# Reading an Interface: A Minibinder on a Bacterial Four Helix Bundle Protein

Target, a four helix bundle protein from Bacteria: MMDEKDNLIVAKSYQFALMIIELYKFLSDNKREYVLSKQLLRSGTSIGANVDEAQAAISKKDFVSKMSIASKEARESKYWLLLLKDSGYIDNNKSKVKVLLHEIDSIIKILTSIVKTGQNNGK
Starting binder, a 72-residue minibinder: SEEEVRAGLARVSGGSEEDILAALQAIQARAVELREEAKRNGGTEEARREVRRQLFPMIREFLRLLDEVDAQ

This is the structural model for those sequences.
């Protein structure tokens, strides 16, 4: 039986990646911002890439390793999102920005739980 | 189409903003195609999983190419 958290994080990280791609296009096209948004693009899509690789992990240790990397990328993504917001490149009045910040917090919480559980079970 | 994604991904090596946008546009267009197929196939959770299974390798390849460009 597949873990409920594993199913949830696969779907959430996929949707987050798509939203980040849309944000990158917006910043590039409308704000001419390429430096911070490229960093967010890399880290934000790397979350799902590592979560996806974890589904084919060859051991529990490998699974926890992949999910730990995803967790690190999620925290980095939050950093870039906050920097873009606080520097004025993305508008707090846009509902998409609020959704992205809410989703990254949820992703970080879920990944932290997955990694903690995996470390406890697999030593 | 898969051919359009391959062509778009090949542009990432050029390293320009236009090249990166073209690759992302190709990935998004493929995502739309796959989501529409999933709806025609009943919109089940399994159909949605199949969409993700096909798109994640494209995103991974994009990231690999982006890292290569940034390392130059």
């Amino acid at each position: 039986m597949m873990d409920e958290k594993d199913n949830l994080i696969v779907a959430k990280s996929y949707q987050f990646a798509l939203m980040i791609i849309e944000l990158y296009k917006f910043l590039s096209d409308n704000k001419r911002e390429y430096v911070l948004s490229k960093q967010l693009l890399r880290s934000g899509t790397s979350i799902g890439a590592n979560v996806d690789e974890a589904q084919a992990a060859i051991s529990k240790k490998d699974f926890v390793s992949k999910m730990s990397i995803a967790s690190k990328e999620a925290r980095e993504s939050k950093y870039w999102l906050l920097l873009l917001k606080d520097s004025g490149y993305i508008d707090n009045n846009k509902s998409k920005v609020k959704v992205l910040l809410h989703e990254i917090d949820s992703i970080i919480k879920i990944l932290t739980s997955i990694v903690k559980t995996g470390q406890n079970n697999g030593k | 189409s898969e051919e359009e994604v391959r062509a778009g991904l090949a542009r990432v090596s050029g390293g320009s903003e236009e090249d990166i946008l073209a690759a992302l546009q190709a990935i998004q267009a493929r995502a739309v195609e796959l989501r529409e197929e999933a709806k025609r196939n009943g919109g089940t959770e399994e159909a949605r999983r199949e969409v993700r299974r096909q798109l994640f390798p494209m995103i991974r390849e994009f990231l690999r190419l982006l890292d290569e460009v940034d390392a130059q």

All structures and binding effects described here come from computation; none has been measured in a laboratory.

## The site

The target offers a mostly helical surface. Greasy and aromatic residues (V10, A11, Y14, A17, L18, I21, Y24, L41) lie among charged ones (K25, K38, R42, D52, E53).

The starting binder meets it with its second and third helices, while its first helix makes no steady contact. On helix 2, E17 hydrogen-bonds to the target's Y24 and S28, and I20, L21, L24 and Q28 cover Y24, K25, I21 and L41. On helix 3, R52, L55 and F56 gather around the target's Y14, R60 forms salt bridges with D52 and E53, and D70 forms one with K38.

Each variant below changes the incumbent, meaning the best design so far. Try to guess each outcome before reading on.

## I20W, L21P, F62V, D67H

Three of these binder residues pack against the target: I20 on Y24, L21 on K25, and F62 on L41. D67 only grazes R42. The mutations bring in a bulky aromatic, a proline, a smaller greasy residue and a histidine. Can the two helices absorb all four?

Result: the variant is predicted to impair binding, and the incumbent stays. The model finds no reliable placement for the new side chains. Proline inside a helix is a likely contributor, since it disrupts helical hydrogen bonding, but the four mutations cannot be separated.

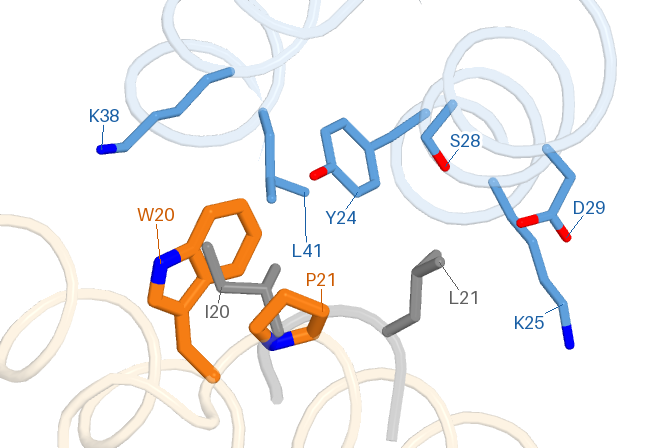
Close-up of I20W and L21P, with old side chains gray, new ones orange, and target residues Y24, K25, S28, D29, K38 and L41 blue. Throughout, dashed lines are the polar contacts of just the one model drawn; the text counts only contacts that most of the models share.

## A7S, Q28Y

A7, on helix 1, has no steady target contact. Q28, on helix 2, packs on the target's I21 and K25 and hydrogen-bonds to K25. Would a large aromatic ring serve better at 28?

Result: this pair underperforms in silico, so the incumbent is kept. The variant's pose is too uncertain to read new contacts from. Tyrosine is bulkier than glutamine and may fit poorly beside I21 and K25, though A7S could also play a part.

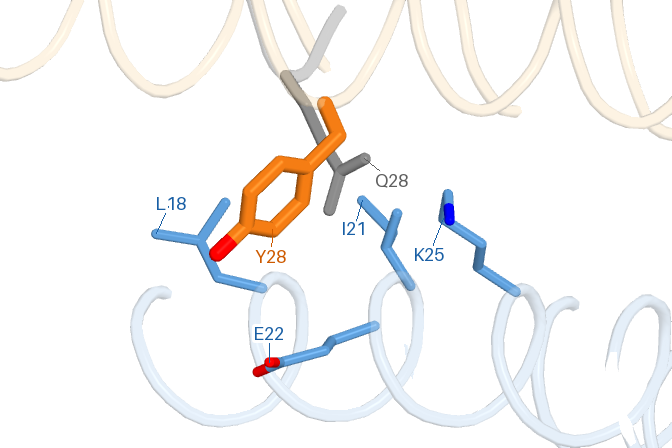
Close-up of Q28Y, with target residues L18, I21, E22 and K25.

## E17A, V51I

E17 hydrogen-bonds to the target's Y24 and S28 and also packs on Y24 and Y34. V51, on helix 3, just brushes Y14. One mutation cuts a side chain down to a methyl group; the other adds a little greasy bulk. Which way does the balance tip?

Result: the complex is predicted to be destabilized, and the incumbent holds its place. No dependable new contacts emerge. Alanine cannot make E17's side-chain hydrogen bonds, which probably matters, but V51I is not tested alone.

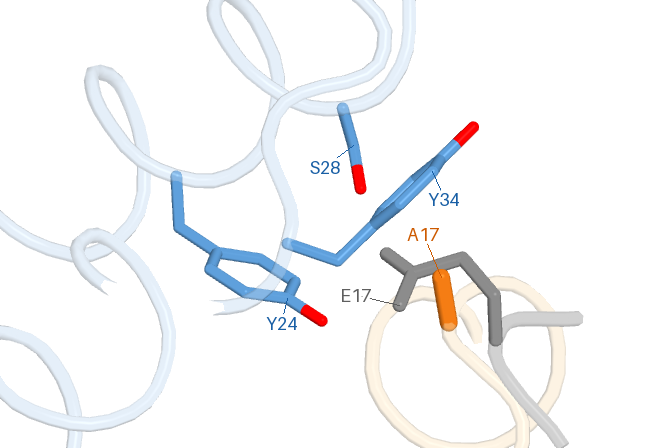
Close-up of E17A, with target residues Y24, S28 and Y34.

## E17L, F56N

Position 17 now receives a greasy side chain of fair size in place of the glutamate that bonds to Y24 and S28. On helix 3, F56 packs on the target's Y14, G48 and D52, and a small polar asparagine replaces it. Is swapping the character of both positions tolerable?

Result: the variant is far inferior by the score, and the incumbent remains. The interface is not confidently modelled. The pair plausibly loses polar bonding at one position and aromatic packing at the other, with no way to apportion the large drop.

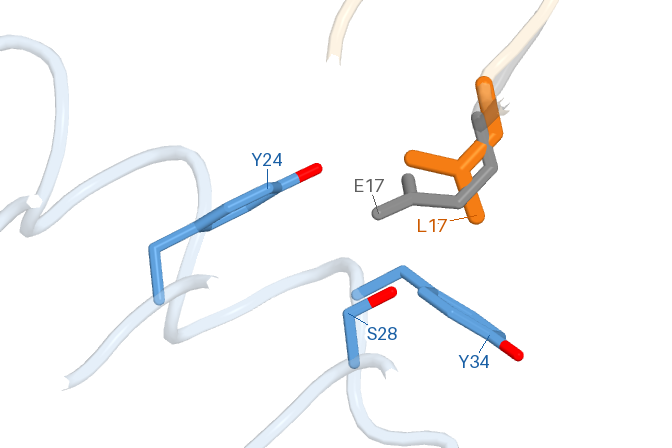
Close-up of E17L, the variant laid onto the earlier design's pose, with target residues Y24, S28 and Y34.

## E17L, L24V, V51L, D67K

E17L returns with different company. L24 packs on the target's I21, Y24 and L41, and valine trims it slightly. V51L enlarges a residue that grazes Y14, and D67K reverses the charge of a residue close to R42. Do the greasy gains outweigh the rest?

Result: binding is predicted to get worse, so the incumbent goes forward unchanged. Again the placement is unreliable. Lysine near R42 sets two positive charges close together, one possible reason among several.

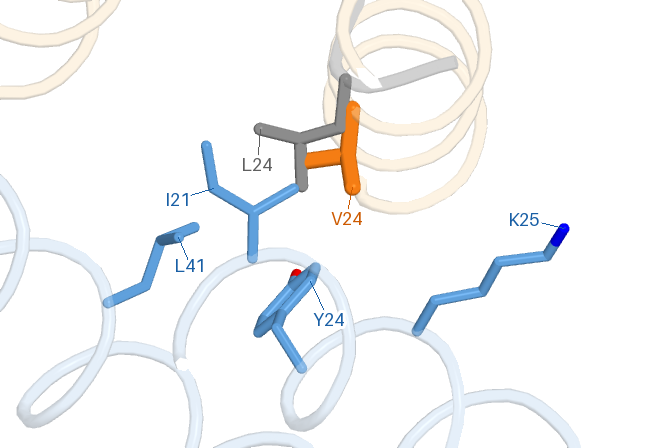
Close-up of L24V, with target residues I21, Y24, K25 and L41.

## E2A

This is a single mutation near the start of helix 1. E2 has no steady contact with the target, and alanine removes its charge. Should a change this far from the interface matter?

Result: it does, by the score; the variant ranks below the incumbent, which stays. No confident binding pose comes with it. The contacts do not explain this. An effect on the binder's own fold is possible, but nothing here shows one.

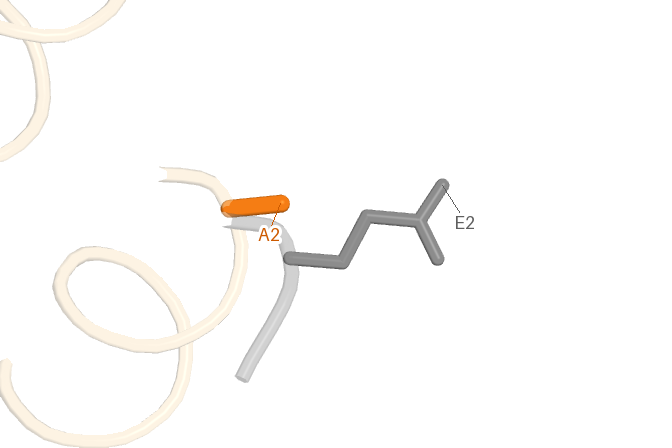
Close-up of E2A, with no target residue close enough to be drawn.

## L24A, F62H

L24 sits on the target's I21, Y24 and L41, and F62 packs on that same L41. The mutations shrink the first side chain to a methyl group and turn the second into a more polar ring. Can L41 do without its greasy partners?

Result: the variant is predicted to destabilize the complex, and the incumbent is retained. Its contacts cannot be read with confidence. Less greasy surface facing I21, Y24 and L41 is a reasonable explanation, shared between the two mutations.

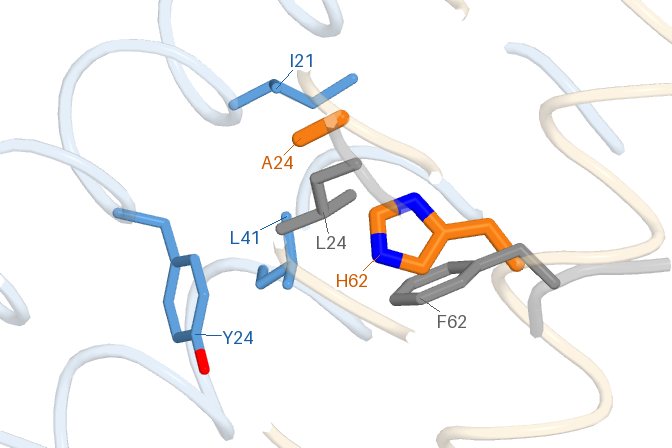
Close-up of L24A and F62H, with target residues I21, Y24 and L41.

## D70E

D70, near the end of helix 3, forms a salt bridge with the target's K38. Glutamate keeps the negative charge on a slightly longer side chain. Is the charge all that counts?

Result: apparently not, since this lone mutation underperforms in silico and the incumbent carries on. The salt bridge is not recovered in any confident pose. As the charge is unchanged, the extra length may be what fits badly.

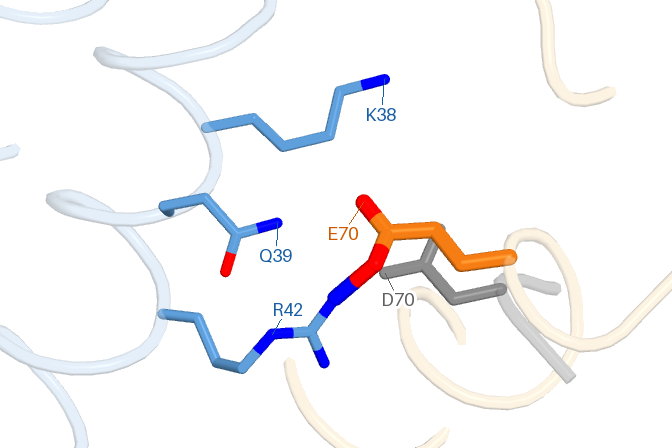
Close-up of D70E, with target residues K38, Q39 and R42.

## I20K, F56K, L63E, D70Q

I20 packs on the target's Y24, F56 on Y14, G48 and D52, and L63 on R42, T45 and S46. All three become charged, while D70 loses its charge. Glutamate at 63 would at least face the positive R42. Is that enough?

Result: the set is predicted to impair binding, and the incumbent is untouched. The modelled complex is not trustworthy in detail. Charging three packing positions at once likely costs greasy contact, though the share of each is unknown.

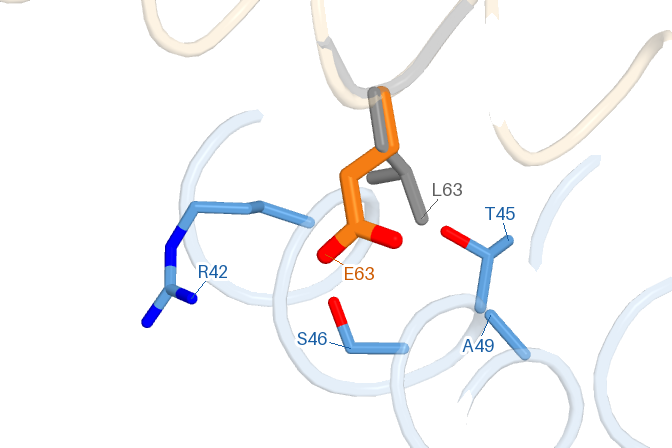
Close-up of L63E, the variant laid onto the earlier design's pose, with target residues R42, T45, S46 and A49.

## I20T

Here position 20 is tested alone. I20 packs on the target's Y24, and threonine is similar in shape but smaller and more polar. Does so modest a change register?

Result: it does, and the variant is inferior by the score, leaving the incumbent in place. No firm contact with Y24 can be read from the model. Reduced greasy character against the tyrosine is the likeliest reason.

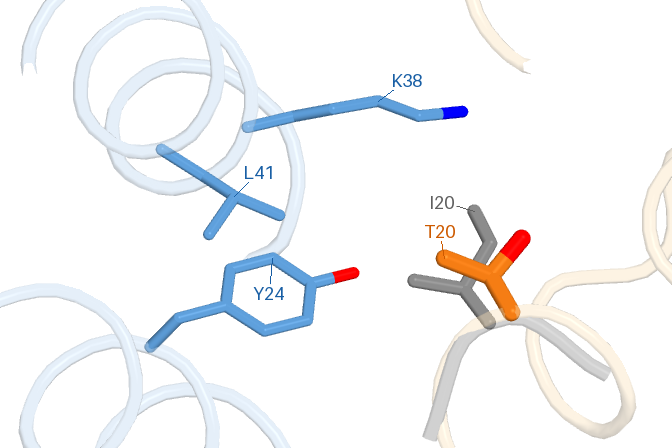
Close-up of I20T, with target residues Y24, K38 and L41.

## E17L, F56V, F62S, L66M

Leucine appears at 17 once more. F56 and F62, which pack around Y14 and on L41 respectively, both give up their rings. L66, which packs on the target's K38 and R42, becomes the more flexible methionine. Could valine stand in for phenylalanine at 56?

Result: the variant is predicted to bind less well, and the incumbent survives. The new side chains have no well-defined positions. Two aromatic rings are lost together, a probable but unseparated cost.

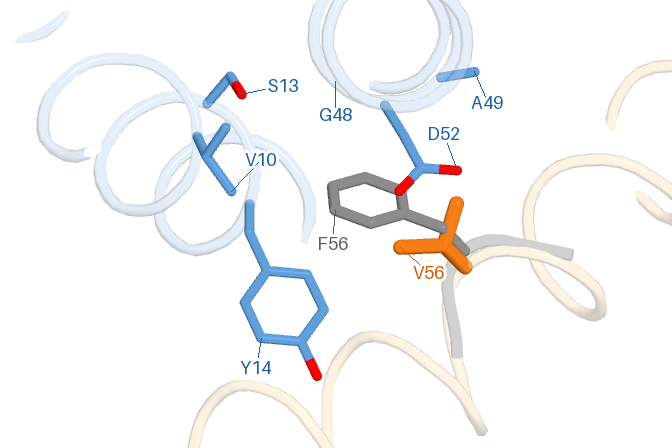
Close-up of F56V, with target residues V10, S13, Y14, G48, A49 and D52.

## D70N

Position 70 is tested alone again. Asparagine is close to aspartate in size but has no charge. With the length nearly kept, does the partner K38 notice?

Result: the complex is predicted to be weaker, and the incumbent stays. The contact with K38 is not confidently modelled. Losing the negative charge opposite a lysine fits this outcome; alongside D70E, it suggests that both charge and length count.

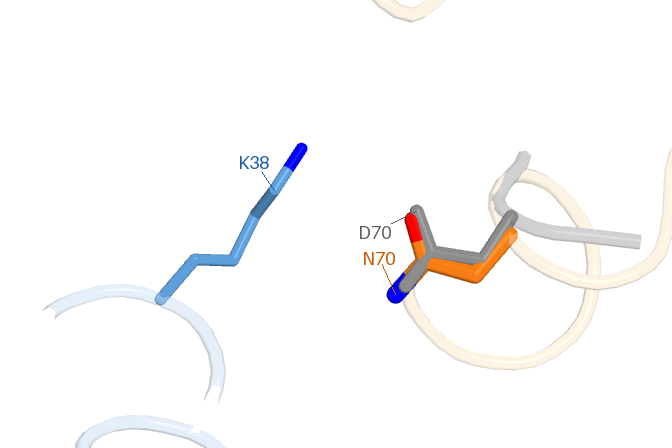
Close-up of D70N, with target residue K38.

## Q28I, R60Q

Q28 packs on the target's I21 and K25 and hydrogen-bonds to K25. R60 packs on E53 and makes salt bridges with D52 and E53. One mutation trades polarity for grease, and the other removes a positive charge. What happens?

Result: the pair underperforms in silico, so the incumbent is still the reference. Its pose is unsettled. Glutamine cannot form R60's salt bridges with D52 and E53, a plausible loss, but Q28I may contribute as well.

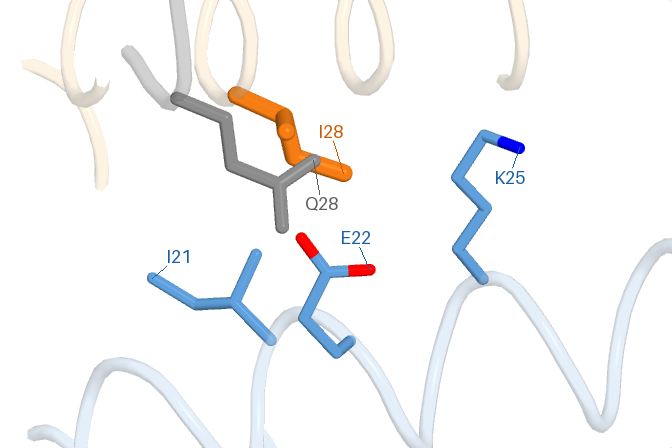
Close-up of Q28I, with target residues I21, E22 and K25.

## S13R, D19G, A47Q, R52Y

S13, D19 and A47 have no steady target contact. R52, on helix 3, packs on the target's A11 and Y14. Tyrosine there replaces a long charged chain with an aromatic ring. Does the ring suit this patch?

Result: the variant is predicted to stabilize the complex by a large margin and becomes the new incumbent. Y52 keeps A11 and Y14 and adds V10. Elsewhere, R49 gains a hydrogen bond to N7 and V51 now packs on Y14, while L63 loses T45. An aromatic ring suits this greasy patch, but the other three mutations may share the credit.

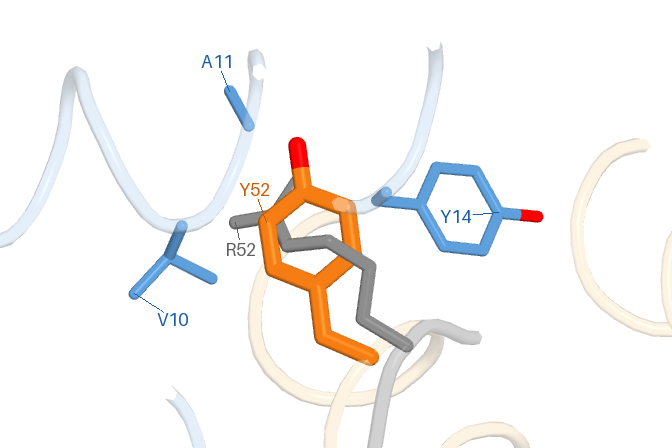
Close-up of R52Y, with target residues V10, A11 and Y14.

## S1G, Q25S

These mutations are added to the new incumbent. S1, in the starting loop, has no steady target contact. Q25, on helix 2, only skims the target's K25. Would a shorter polar residue do more?

Result: the variant outperforms in silico and is carried forward. S25 now hydrogen-bonds to the target's K25, while G1 still touches nothing. The new polar contact may help, though S1G is not ruled out.

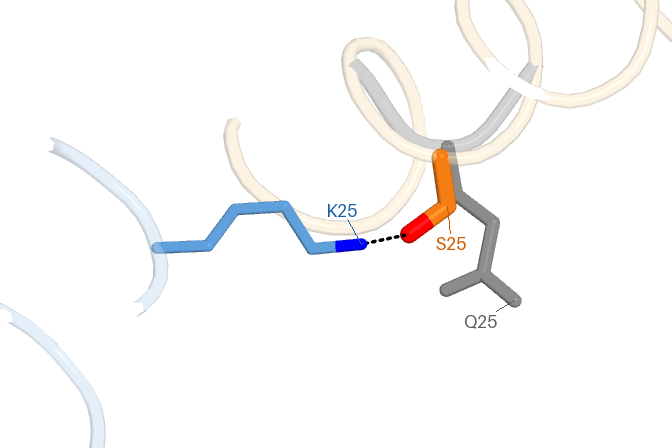
Close-up of Q25S, with target residue K25.

## L55F

A single mutation on helix 3 builds on that design. L55 packs on the target's Y14, and phenylalanine is larger and aromatic. Is there room for it?

Result: the variant is superior by the score and becomes the incumbent. F55 holds Y14 and also reaches A17 and L18, while Q28 gains a hydrogen bond to E22. The larger greasy surface probably accounts for the gain, and here no other mutation competes for the credit.

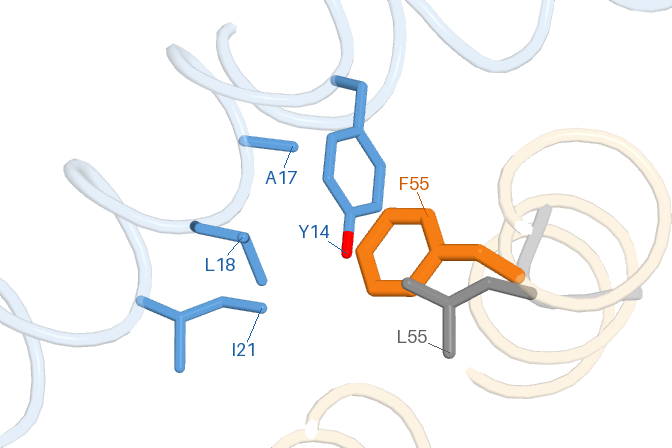
Close-up of L55F, with target residues Y14, A17, L18 and I21.

## The final design

The L55F variant is the overall best, and it is predicted to be far better than the starting design.

Final binder: GEEEVRAGLARVRGGSEEGILAALSAIQARAVELREEAKRNGGTEEQRREVYRQFFPMIREFLRLLDEVDAQ

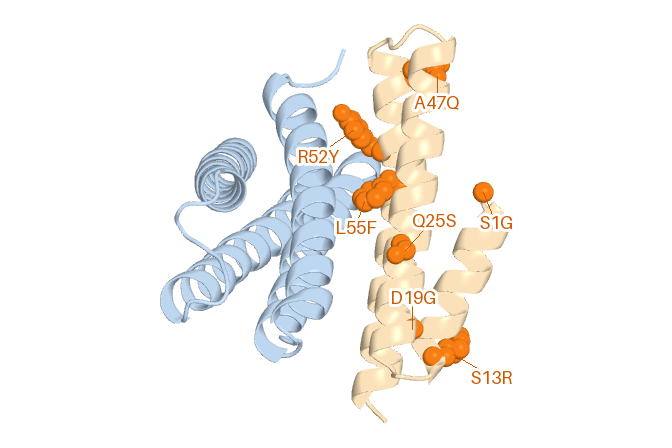
The whole final complex, with the target pale blue, the binder pale orange, and the side chains that differ from the start shown as orange spheres.

## What this target wants from a binder

The predictions favor a greasy, partly aromatic helix 3 against the target's V10, A11, Y14, A17 and L18. Phenylalanine at 55 has the clearest support because it is tested alone. Tyrosine at 52 makes fitting contacts but arrives with other mutations. F56 is best left as it is: asparagine, lysine and valine all appear in losing sets, though never alone.

On helix 2, position 20 favors isoleucine against Y24; threonine loses alone, and tryptophan and lysine lose in company. L24 and, on helix 3, F62 give greasy cover around L41, and every set that alters them scores worse.

Polar partners matter at the edges. Position 70 favors aspartate facing K38, since glutamate and asparagine each lose alone. Keeping E17 near Y24 and S28, Q28 near K25, and R60 near D52 and E53 also looks wise, although their replacements are tested only in combination. Serine at 25 is a promising but unisolated partner for the target's K25.

What to avoid, then, is charge or lost bulk at the packing positions, and changes to the charged partners at the rim. E2A adds a caution: even a residue that touches nothing can matter to the prediction, for reasons the contacts do not reveal.